# Side-chain recognition between a minibinder and a DUF2505 protein

The target was a DUF2505 family protein from Actinomycetes.

Target sequence: MPQFTVQLNVNGPASAVWALLTDDAFLEDLYRNRLQYVQWSVTARRTAPEGDLIREVALIPPMNAPAPVRKLLGSGFRETEESRFDPQQLTWTWRRIPSTMADKITEEGRVRVEEAADGSSRLIAETTIECKVFGVGGLMESTAEKHSRHDWETLGEALGQRLAEGTS

Starting minibinder sequence: FFFSFEDMSLEELLRLLPAHKRGMREAARRFERRAEAGEASEEVAREYREDSRTAEEILEDLEEAIRRRRRELGQ

Folding the sequences together gives this model.
């Protein structure tokens, strides 16, 4: 199944979590220093008339895949992430477009932020990963899911740490 | 897209192996059906052969990762 969900509990109000999810410096630090991305750079940022934030990011992930997968993706593999943040619903939708195999690879998702009665937050991250390579796609989908879950969990940890630092 | 067998436990690798083999068999069956229906152009057939070779190379790497992990655990 190409869709999975990660739930993250963060000790802080939804407004603070949302601010960090739209904080480019926070995310660049997360991706570059905790997730080891070679590049995470905002290439476009604007506010739509309805108030939604539209953001584009250039990404170069750490490439530690097995040799046949690296050959399949090609040297210089990179992605563009297009994001929309709806501040009224606290919903972030995103899509990554790979530099190669864009007709065969889907990577996209939706994140919503909910505030619990005790003032903590829950992030619900729904992700779709599909790879249409004969015989390979299922393995690529399941291993990509494993790494995506790790990345989401790392985001949750970083949010919690940053919010804890800000309480003083 | 990013993954590494070096980050996986023996248990995880042993789950991946049969799943990958099933995916390879399903892909072969789908291609055979397209070919029988006259829907496998030369381009589609070439793509299948290239993808199939990649899937075989991944299978070999996965099997080697399992053998290495078993040696490390004394199994």
């Amino acid at each position: 199944m190409p869709q999975f969900t990660v739930q993250l509990n963060v000790n802080g109000p939804a407004s603070a979590v949302w601010a960090l999810l739209t904080d480019d410096a926070f995310l660049e630090d997360l991706y570059r220093n905790r997730l080891q991305y070679v590049q995470w750079s905002v290439t476009a940022r604007r506010t739509a008339p309805e108030g939604d934030l539209i953001r584009e990011v250039a990404l170069i992930p750490p490439m530690n895949a097995p040799a046949p997968v690296r050959k399949l993706l090609g040297s210089g593999f990179r992605e563009t992430e297009e994001s929309r943040f709806d501040p009224q619903q606290l919903t972030w939708t995103w899509r990554r477009i790979p530099s190669t195999m864009a007709d065969k690879i889907t990577e996209e998702g939706r994140v919503r932020v909910e505030e619990a009665a005790d003032g903590s937050s829950r992030l619900i991250a729904e992700t779709t990963i599909e790879c249409k390579v004969f015989g390979v796609g299922g393995l690529m989908e399941s291993t990509a899911e494993k790494h995506s879950r790790h990345d989401w969990e790392t985001l949750g940890e970083a949010l919690g740490q940053r919010l804890a630092e800000g309480t003083s | 897209f990013f993954f590494s067998f070096e980050d996986m436990s023996l248990e995880e690798l042993l789950r991946l192996l049969p799943a990958h083999k099933r995916g390879m068999r399903e892909a072969a069956r789908r291609f055979e059906r397209r070919a029988e229906a006259g829907e496998a152009s030369e381009e589609v057939a070439r793509e299948y052969r290239e993808d199939s070779r990649t899937a075989e190379e991944i299978l070999e790497d996965l099997e080697e990762a399992i053998r290495r992990r078993r040696r490390e655990l004394g199994q």

All structures and outcomes described here were predicted by computation, and none was measured in an experiment.

## The binder's N-terminal loop and the target's lysines

The first candidate combined the binder mutations M8L, E12S, S52T and L62F, and its predicted affinity was far lower than the starting design's. M8, in the N-terminal loop, had rested against target T143 and K146, while E12, in helix 1, formed a salt bridge with K146. The other two sites, in helix 2, made little or no contact. The variant could not be placed reliably on the target; the lost charge pair was one possible cause.

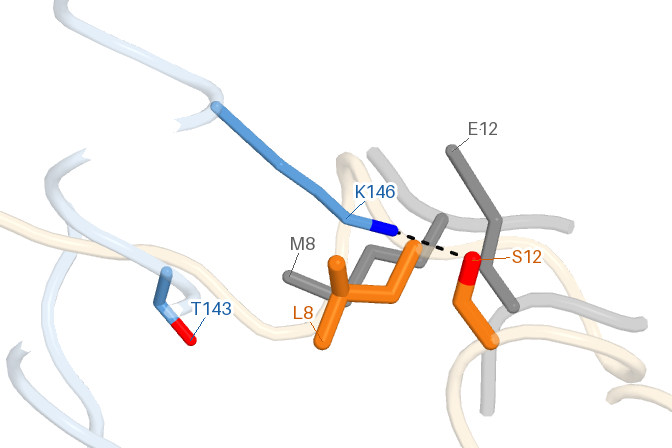
Binder mutations M8L and E12S near target T143 and K146, with old side chains in gray, new ones in orange and target residues in blue. In every panel, a dashed line is a polar contact in that particular model; the text counts only contacts that most of the models share.

E47F alone was predicted to bind far worse than the starting design. From helix 2, the glutamate had paired with K104 in a target loop. Phenylalanine cannot form that salt bridge, and no dependable complex emerged, suggesting that the charge mattered in this version of the interface.

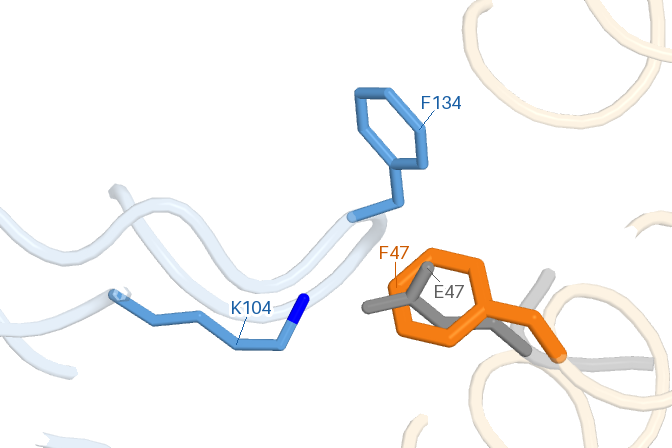
Binder mutation E47F beside target K104 and F134.

Together, F3S, S4M, H20F and I58L gave a much lower predicted affinity. Binder F3 had contacted target P66, V69, L139 and T143 and shared a backbone hydrogen bond with A65. Binder S4 had met target N64, binder H20 had met L139, and binder I58 had covered P68, V69, V136 and L139. With this largely nonpolar junction altered at several points and the new binding mode uncertain, no single mutation could be blamed.

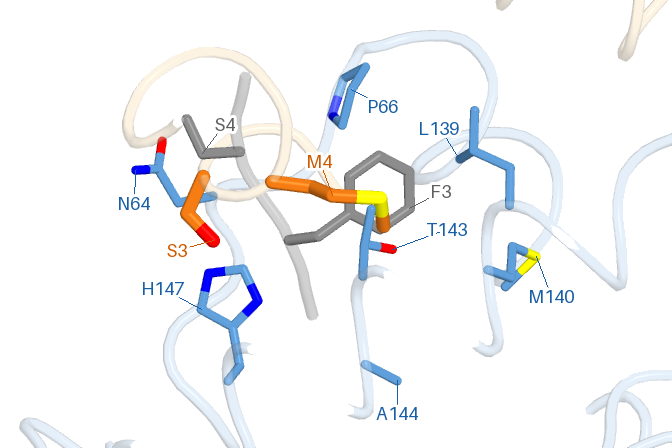
Binder mutations F3S and S4M, overlaid on the earlier design's pose, near target N64, P66, L139 and T143.

A candidate carrying F1Y, F3Q, H20Y and T54V was also predicted to bind far worse. Binder F1 had nestled among target I105, I129, M140 and A144, and binder T54 had touched target P68 and V136. Added polarity at positions 1 and 3, or a larger ring beside target L139, may have been unwelcome, but there was no trustworthy structure to decide.

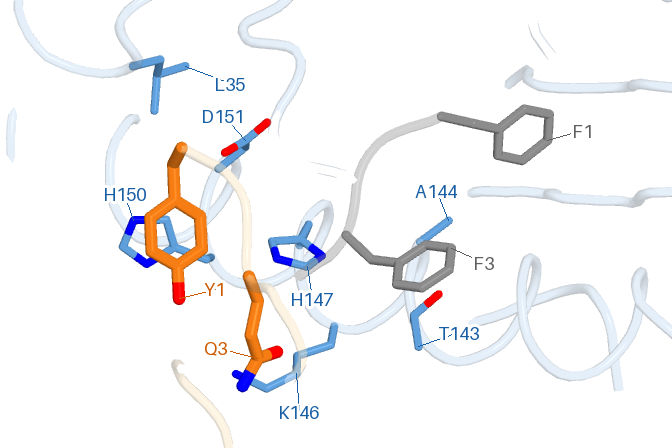
Binder mutations F1Y and F3Q, superimposed on the earlier design's pose, near target T143, A144, K146 and H147.

With F1G, F3P, D7A and D51E, predicted affinity was again far lower. Binder D7 had only grazed target K146, whereas binder D51 had paired with target K104, contacted V133 and F134, and hydrogen-bonded to the F134 backbone. The new contacts were unresolved. Proline restricts the backbone and lacks an amide hydrogen, so it may have disrupted the loop's hydrogen bonding, although it was not tested alone.

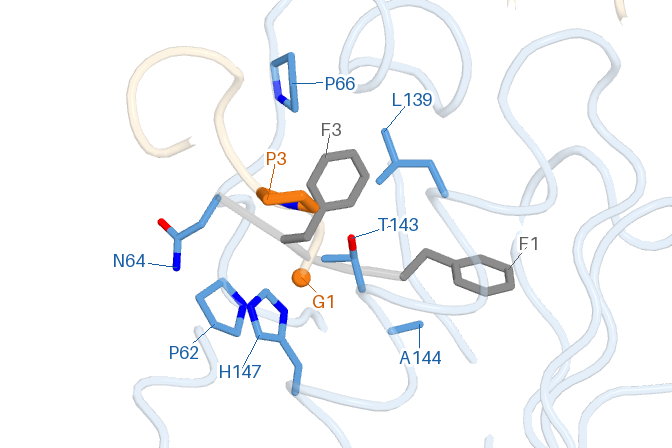
Binder mutations F3P and F1G near target P62, N64, P66, T143 and H147.

The single mutation E47L was predicted to bind worse than the starting design, which remained the best design so far. Like phenylalanine, leucine removed the charge facing target K104 and left the binder's placement uncertain. That pointed to the missing carboxylate more than to the shape of its replacement.

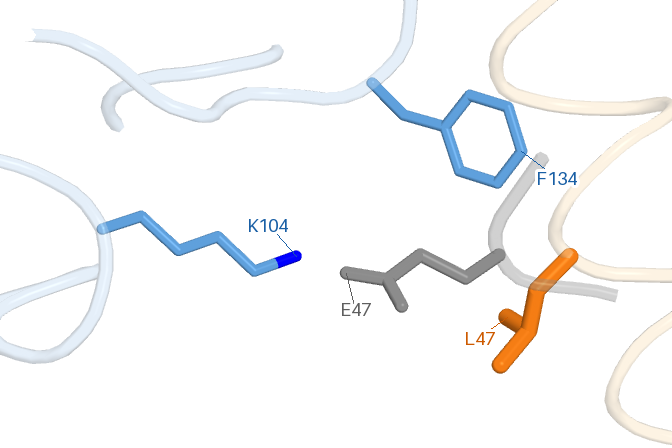
Binder mutation E47L beside target K104 and F134.

F3A gave a far higher predicted affinity and was carried forward. Alanine gave up the contacts with target P66, V69 and L139 and lay against T143 and K146, its backbone hydrogen bond moving from target A65 to T143. Binder F2 took over the bond to A65, while binder F1 gained a backbone bond to target P62 and a contact with F77. Elsewhere, F2 lost target M63 and binder I58 lost target V69. The small side chain apparently let the loop shift into a register with better backbone pairing.

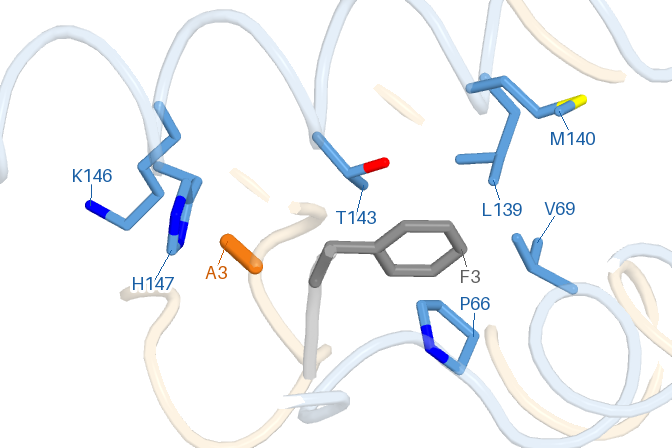
Binder mutation F3A among target P66, V69, L139, T143 and K146.

## The target's F134 loop and the helix that follows it

Adding G23N to the F3A design left predicted affinity about the same, and it was not kept. The glycine, in helix 1, had skimmed target G135. Asparagine also reached G138 and L139, but only lightly, and binder H20 lost a hydrogen bond to the G135 backbone. These small changes may have offset one another.

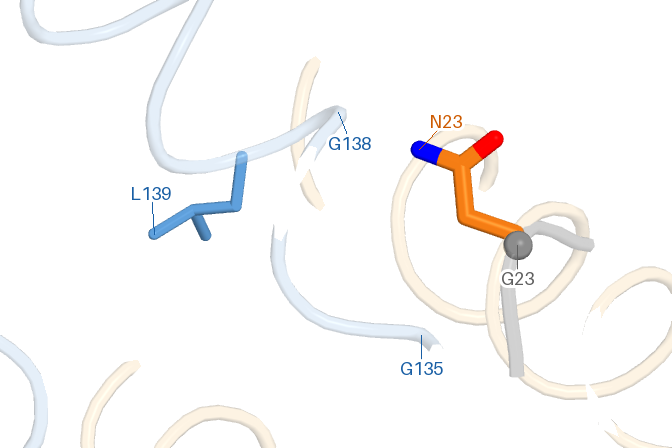
Binder mutation G23N near target G135, G138 and L139.

The combination of F1L, M8A, D51T and A55P was predicted to bind far worse than the F3A design, with no clear bound arrangement. It shrank the side chains that had met target P61, F77, I105 and E107 (position 1) and target T143 and K146 (position 8). It also removed the carboxylate facing the target F134 backbone and put proline into helix 2 opposite target G135. Lost packing, lost hydrogen bonding or a distorted helix could each have contributed.

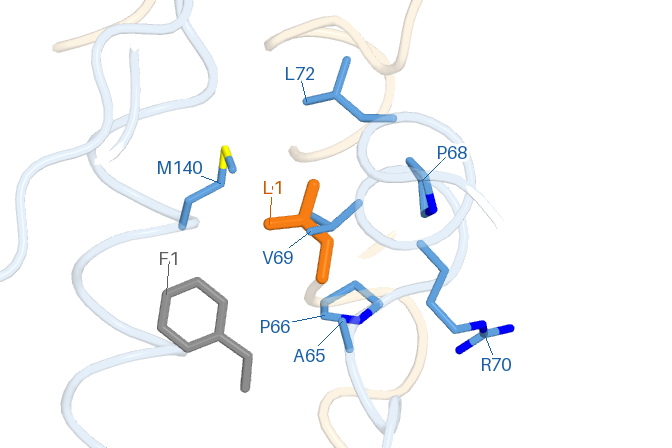
Binder mutation F1L, overlaid on the earlier design's pose, with target A65, P66, V69, L72 and M140.

F1G, M8F, G23N and D51E together were predicted to bind better, and all four entered the best design so far. Glycine gave up F1's packing and its backbone bond to target P62, showing that the ring was dispensable here. Binder F8 kept methionine's partners, target T143 and K146, and binder N23 remained peripheral. Binder E51 preserved the contacts with target V133 and F134, including the hydrogen bond, and made a salt bridge to K104 that aspartate lacked in the F3A design. Binder A3 gained target H147, while binder H20 lost its bond to target G135. Glutamate's longer reach or the broad ring at position 8 may have helped, but neither was isolated.

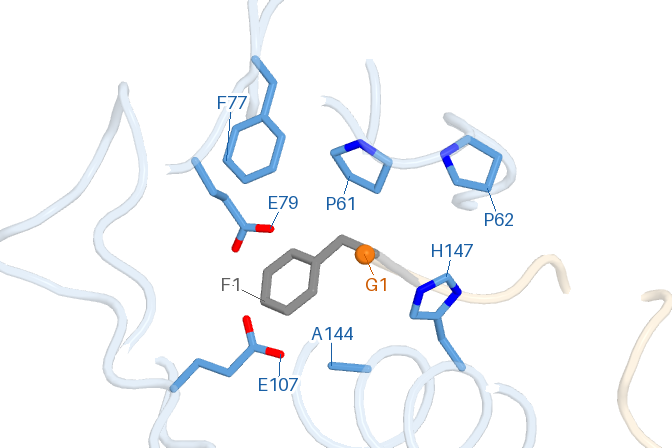
Binder mutation F1G near target P61, P62, F77, E79 and H147.

In this new background, E47F left predicted affinity essentially unchanged and was not adopted. Binder E47 now only brushed target K104, and phenylalanine found no lasting partner. Binder E51 also lost its salt bridge to K104, without evident cost. The interface seemed to depend less on that lysine than at the start, when the same mutation had been so damaging.

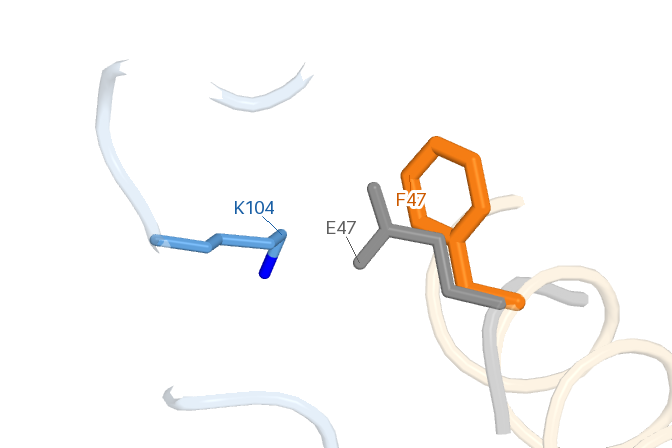
Binder mutation E47F beside target K104.

## The binder loop between target N64 and H147

A3Y was predicted to bind far worse than the best design so far. Alanine had fitted against target T143, K146 and H147 while holding a backbone hydrogen bond to T143. Tyrosine yielded no reliable complex, plausibly because its ring could not fit with the loop so close to the target helix.

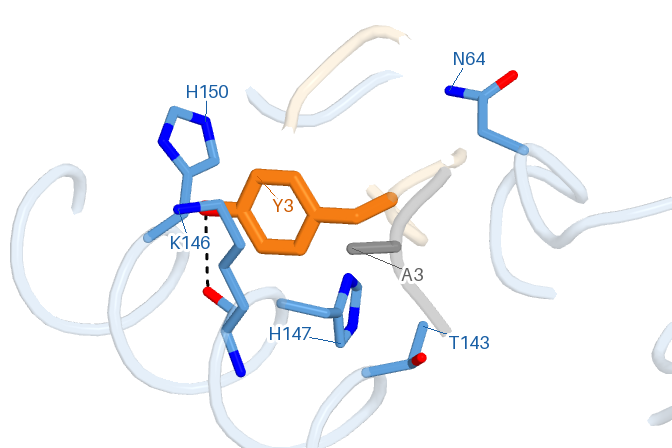
Binder mutation A3Y near target N64, T143, K146 and H147.

With S4H, the binder was predicted to bind about equally well, and serine stayed. Both residues leaned on target N64 and made a backbone-to-backbone hydrogen bond with it. Such a bond needs no particular side chain, which may explain the tolerance.

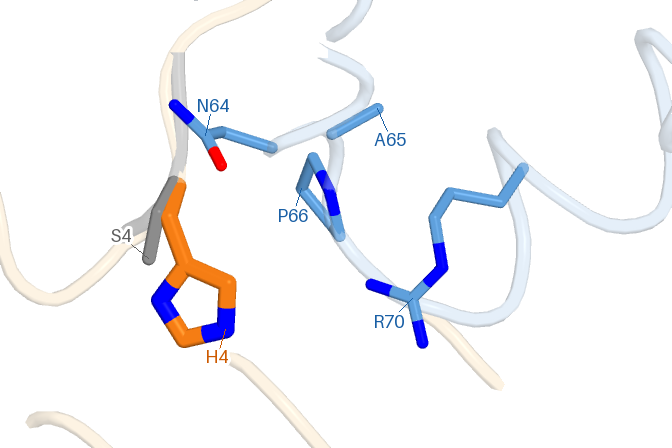
Binder mutation S4H beside target N64, A65, P66 and R70.

The candidate with G1P, A3F, R30E and D61E had a much lower predicted affinity. Proline, like glycine, made only glancing contacts; position 30 lost a faint touch on target F134; and position 61 still met target P68. Phenylalanine at position 3, however, returned its backbone bond from target T143 to A65. Binder F2 lost its own bond to A65 and its packing against target M140 and A144. New contacts from F2 to target F77 and from binder L16 to target L139 did not compensate. This partial reversal of the earlier shift supported a preference for alanine, although the other mutations may have contributed.

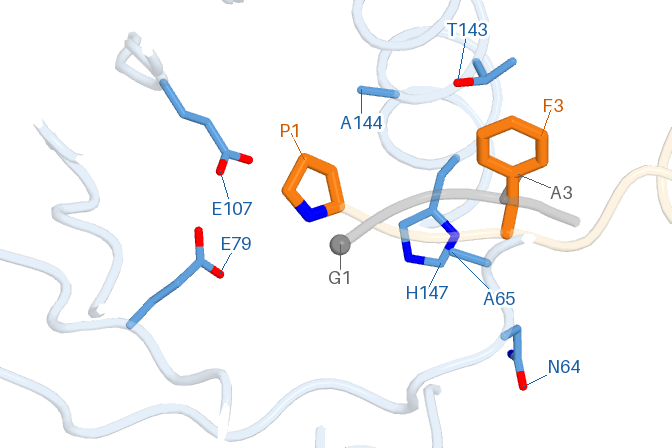
Binder mutations A3F and G1P near target A65, E79, T143, A144 and H147.

## Binder helix 2 and the target surface around P68 and V136

N23L, R30V, E51Y and E57Y were together predicted to bind worse. Binder L23 settled against target G138, V30 had no persistent partner, and binder Y57 kept the contact with target P68 while binder D61 lost it. Tyrosine at position 51 reached target L72 as well as V133 and F134, but forfeited the K104 salt bridge and the hydrogen bond to the F134 backbone. The extra nonpolar contact may have been a poor exchange for those polar interactions.

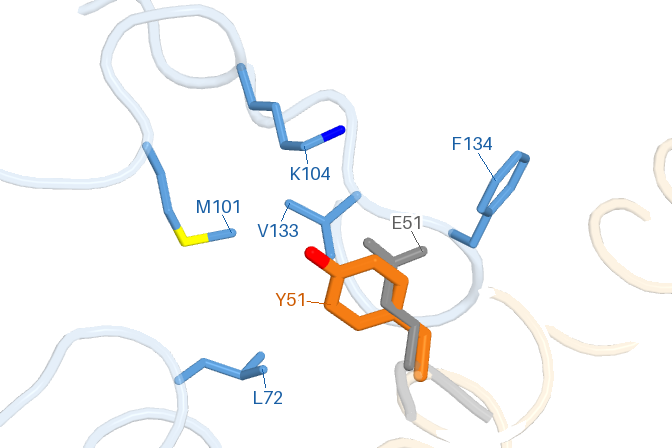
Binder mutation E51Y among target L72, M101, K104, V133 and F134.

For A55L alone, predicted affinity was far lower. Alanine had sat just within reach of target G135 and V136, and the leucine variant had no well-defined placement. Because glycine lets a neighboring helix approach closely, a larger side chain probably crowded the target backbone.

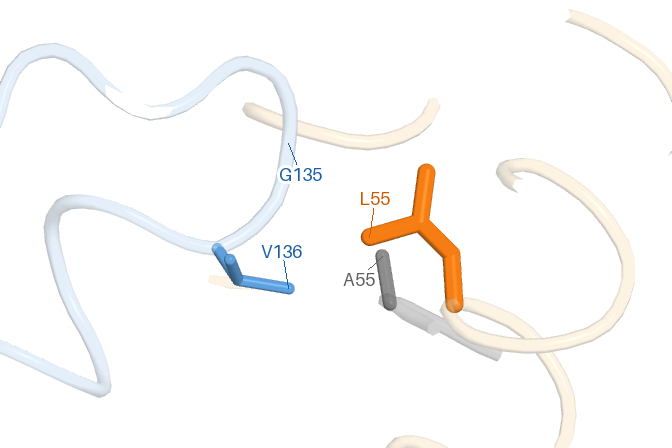
Binder mutation A55L opposite target G135 and V136.

A candidate combining S4F, F5M, E12S and E51V was predicted to bind far worse. It altered the residue beside target N64 and replaced the binder F5 ring that had lain on target P66 and L139. It also removed the carboxylates paired with target K146 and K104, the latter also bonded to the F134 backbone. No credible complex was obtained, and these possible causes could not be separated.

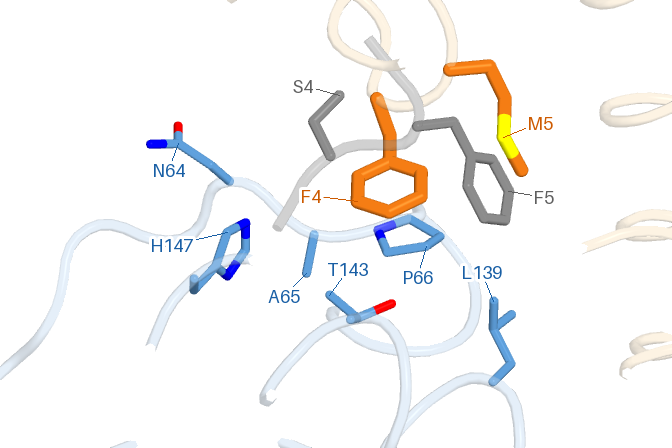
Binder mutations S4F and F5M near target N64, A65, P66 and L139.

I58T gave a higher predicted affinity and was retained. Isoleucine had contacted target P68, V69, V136 and L139, whereas threonine kept only the last two. In return, binder H20 gained packing against V136 and L139, and binder E50 reached target L72. The smaller side chain may have allowed both binder helices to settle more closely on the target.

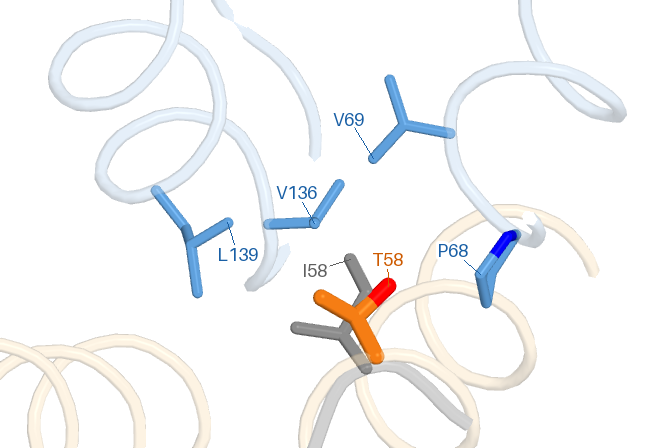
Binder mutation I58T near target P68, V69, V136 and L139.

## The interface as a whole

The best design overall carried F1G, F3A, M8F, G23N, D51E and I58T. It was predicted to bind far better than the starting design, with a confidently modelled interface.

Final sequence: GFASFEDFSLEELLRLLPAHKRNMREAARRFERRAEAGEASEEVAREYREESRTAEETLEDLEEAIRRRRRELGQ

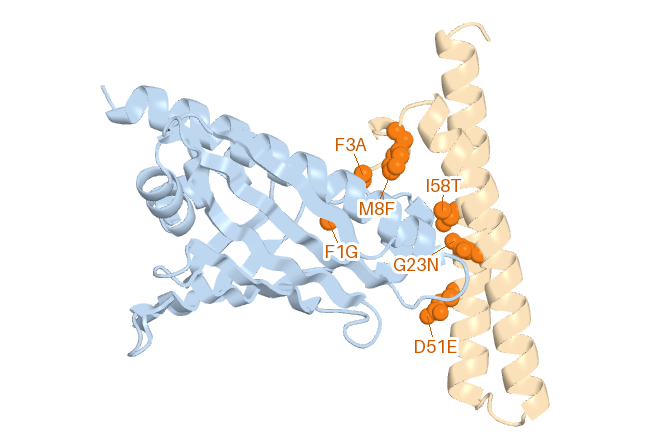
The whole final complex, with the target in pale blue, the binder in pale orange and side chains that differ from the start as orange spheres.

The predictions favored an N-terminal loop that paired its backbone with the target's: binder F2 with A65, A3 with T143 and S4 with N64. Alanine at position 3 was the clearest preference, and aromatic residues there were unfavorable. In the best design, rings lay instead at binder F2, against target L73, M140 and A144, at binder F5, against target P66 and L139, and at binder F8, against target T143 and K146. Position 1 could do without a side chain, and position 4 accepted serine or histidine.

Along the binder helices, the predictions favored compact residues facing target G135, V136 and L139: alanine over leucine at 55, and threonine over isoleucine at 58. They also favored designs with glutamates at binder 47 and 51, facing target K104, and at binder 12, facing target K146. The need for E47 depended on the background, and positions 12 and 51 changed only alongside others. The changes to avoid were bulk at positions 3 and 55 and, less certainly, the loss of these acidic side chains.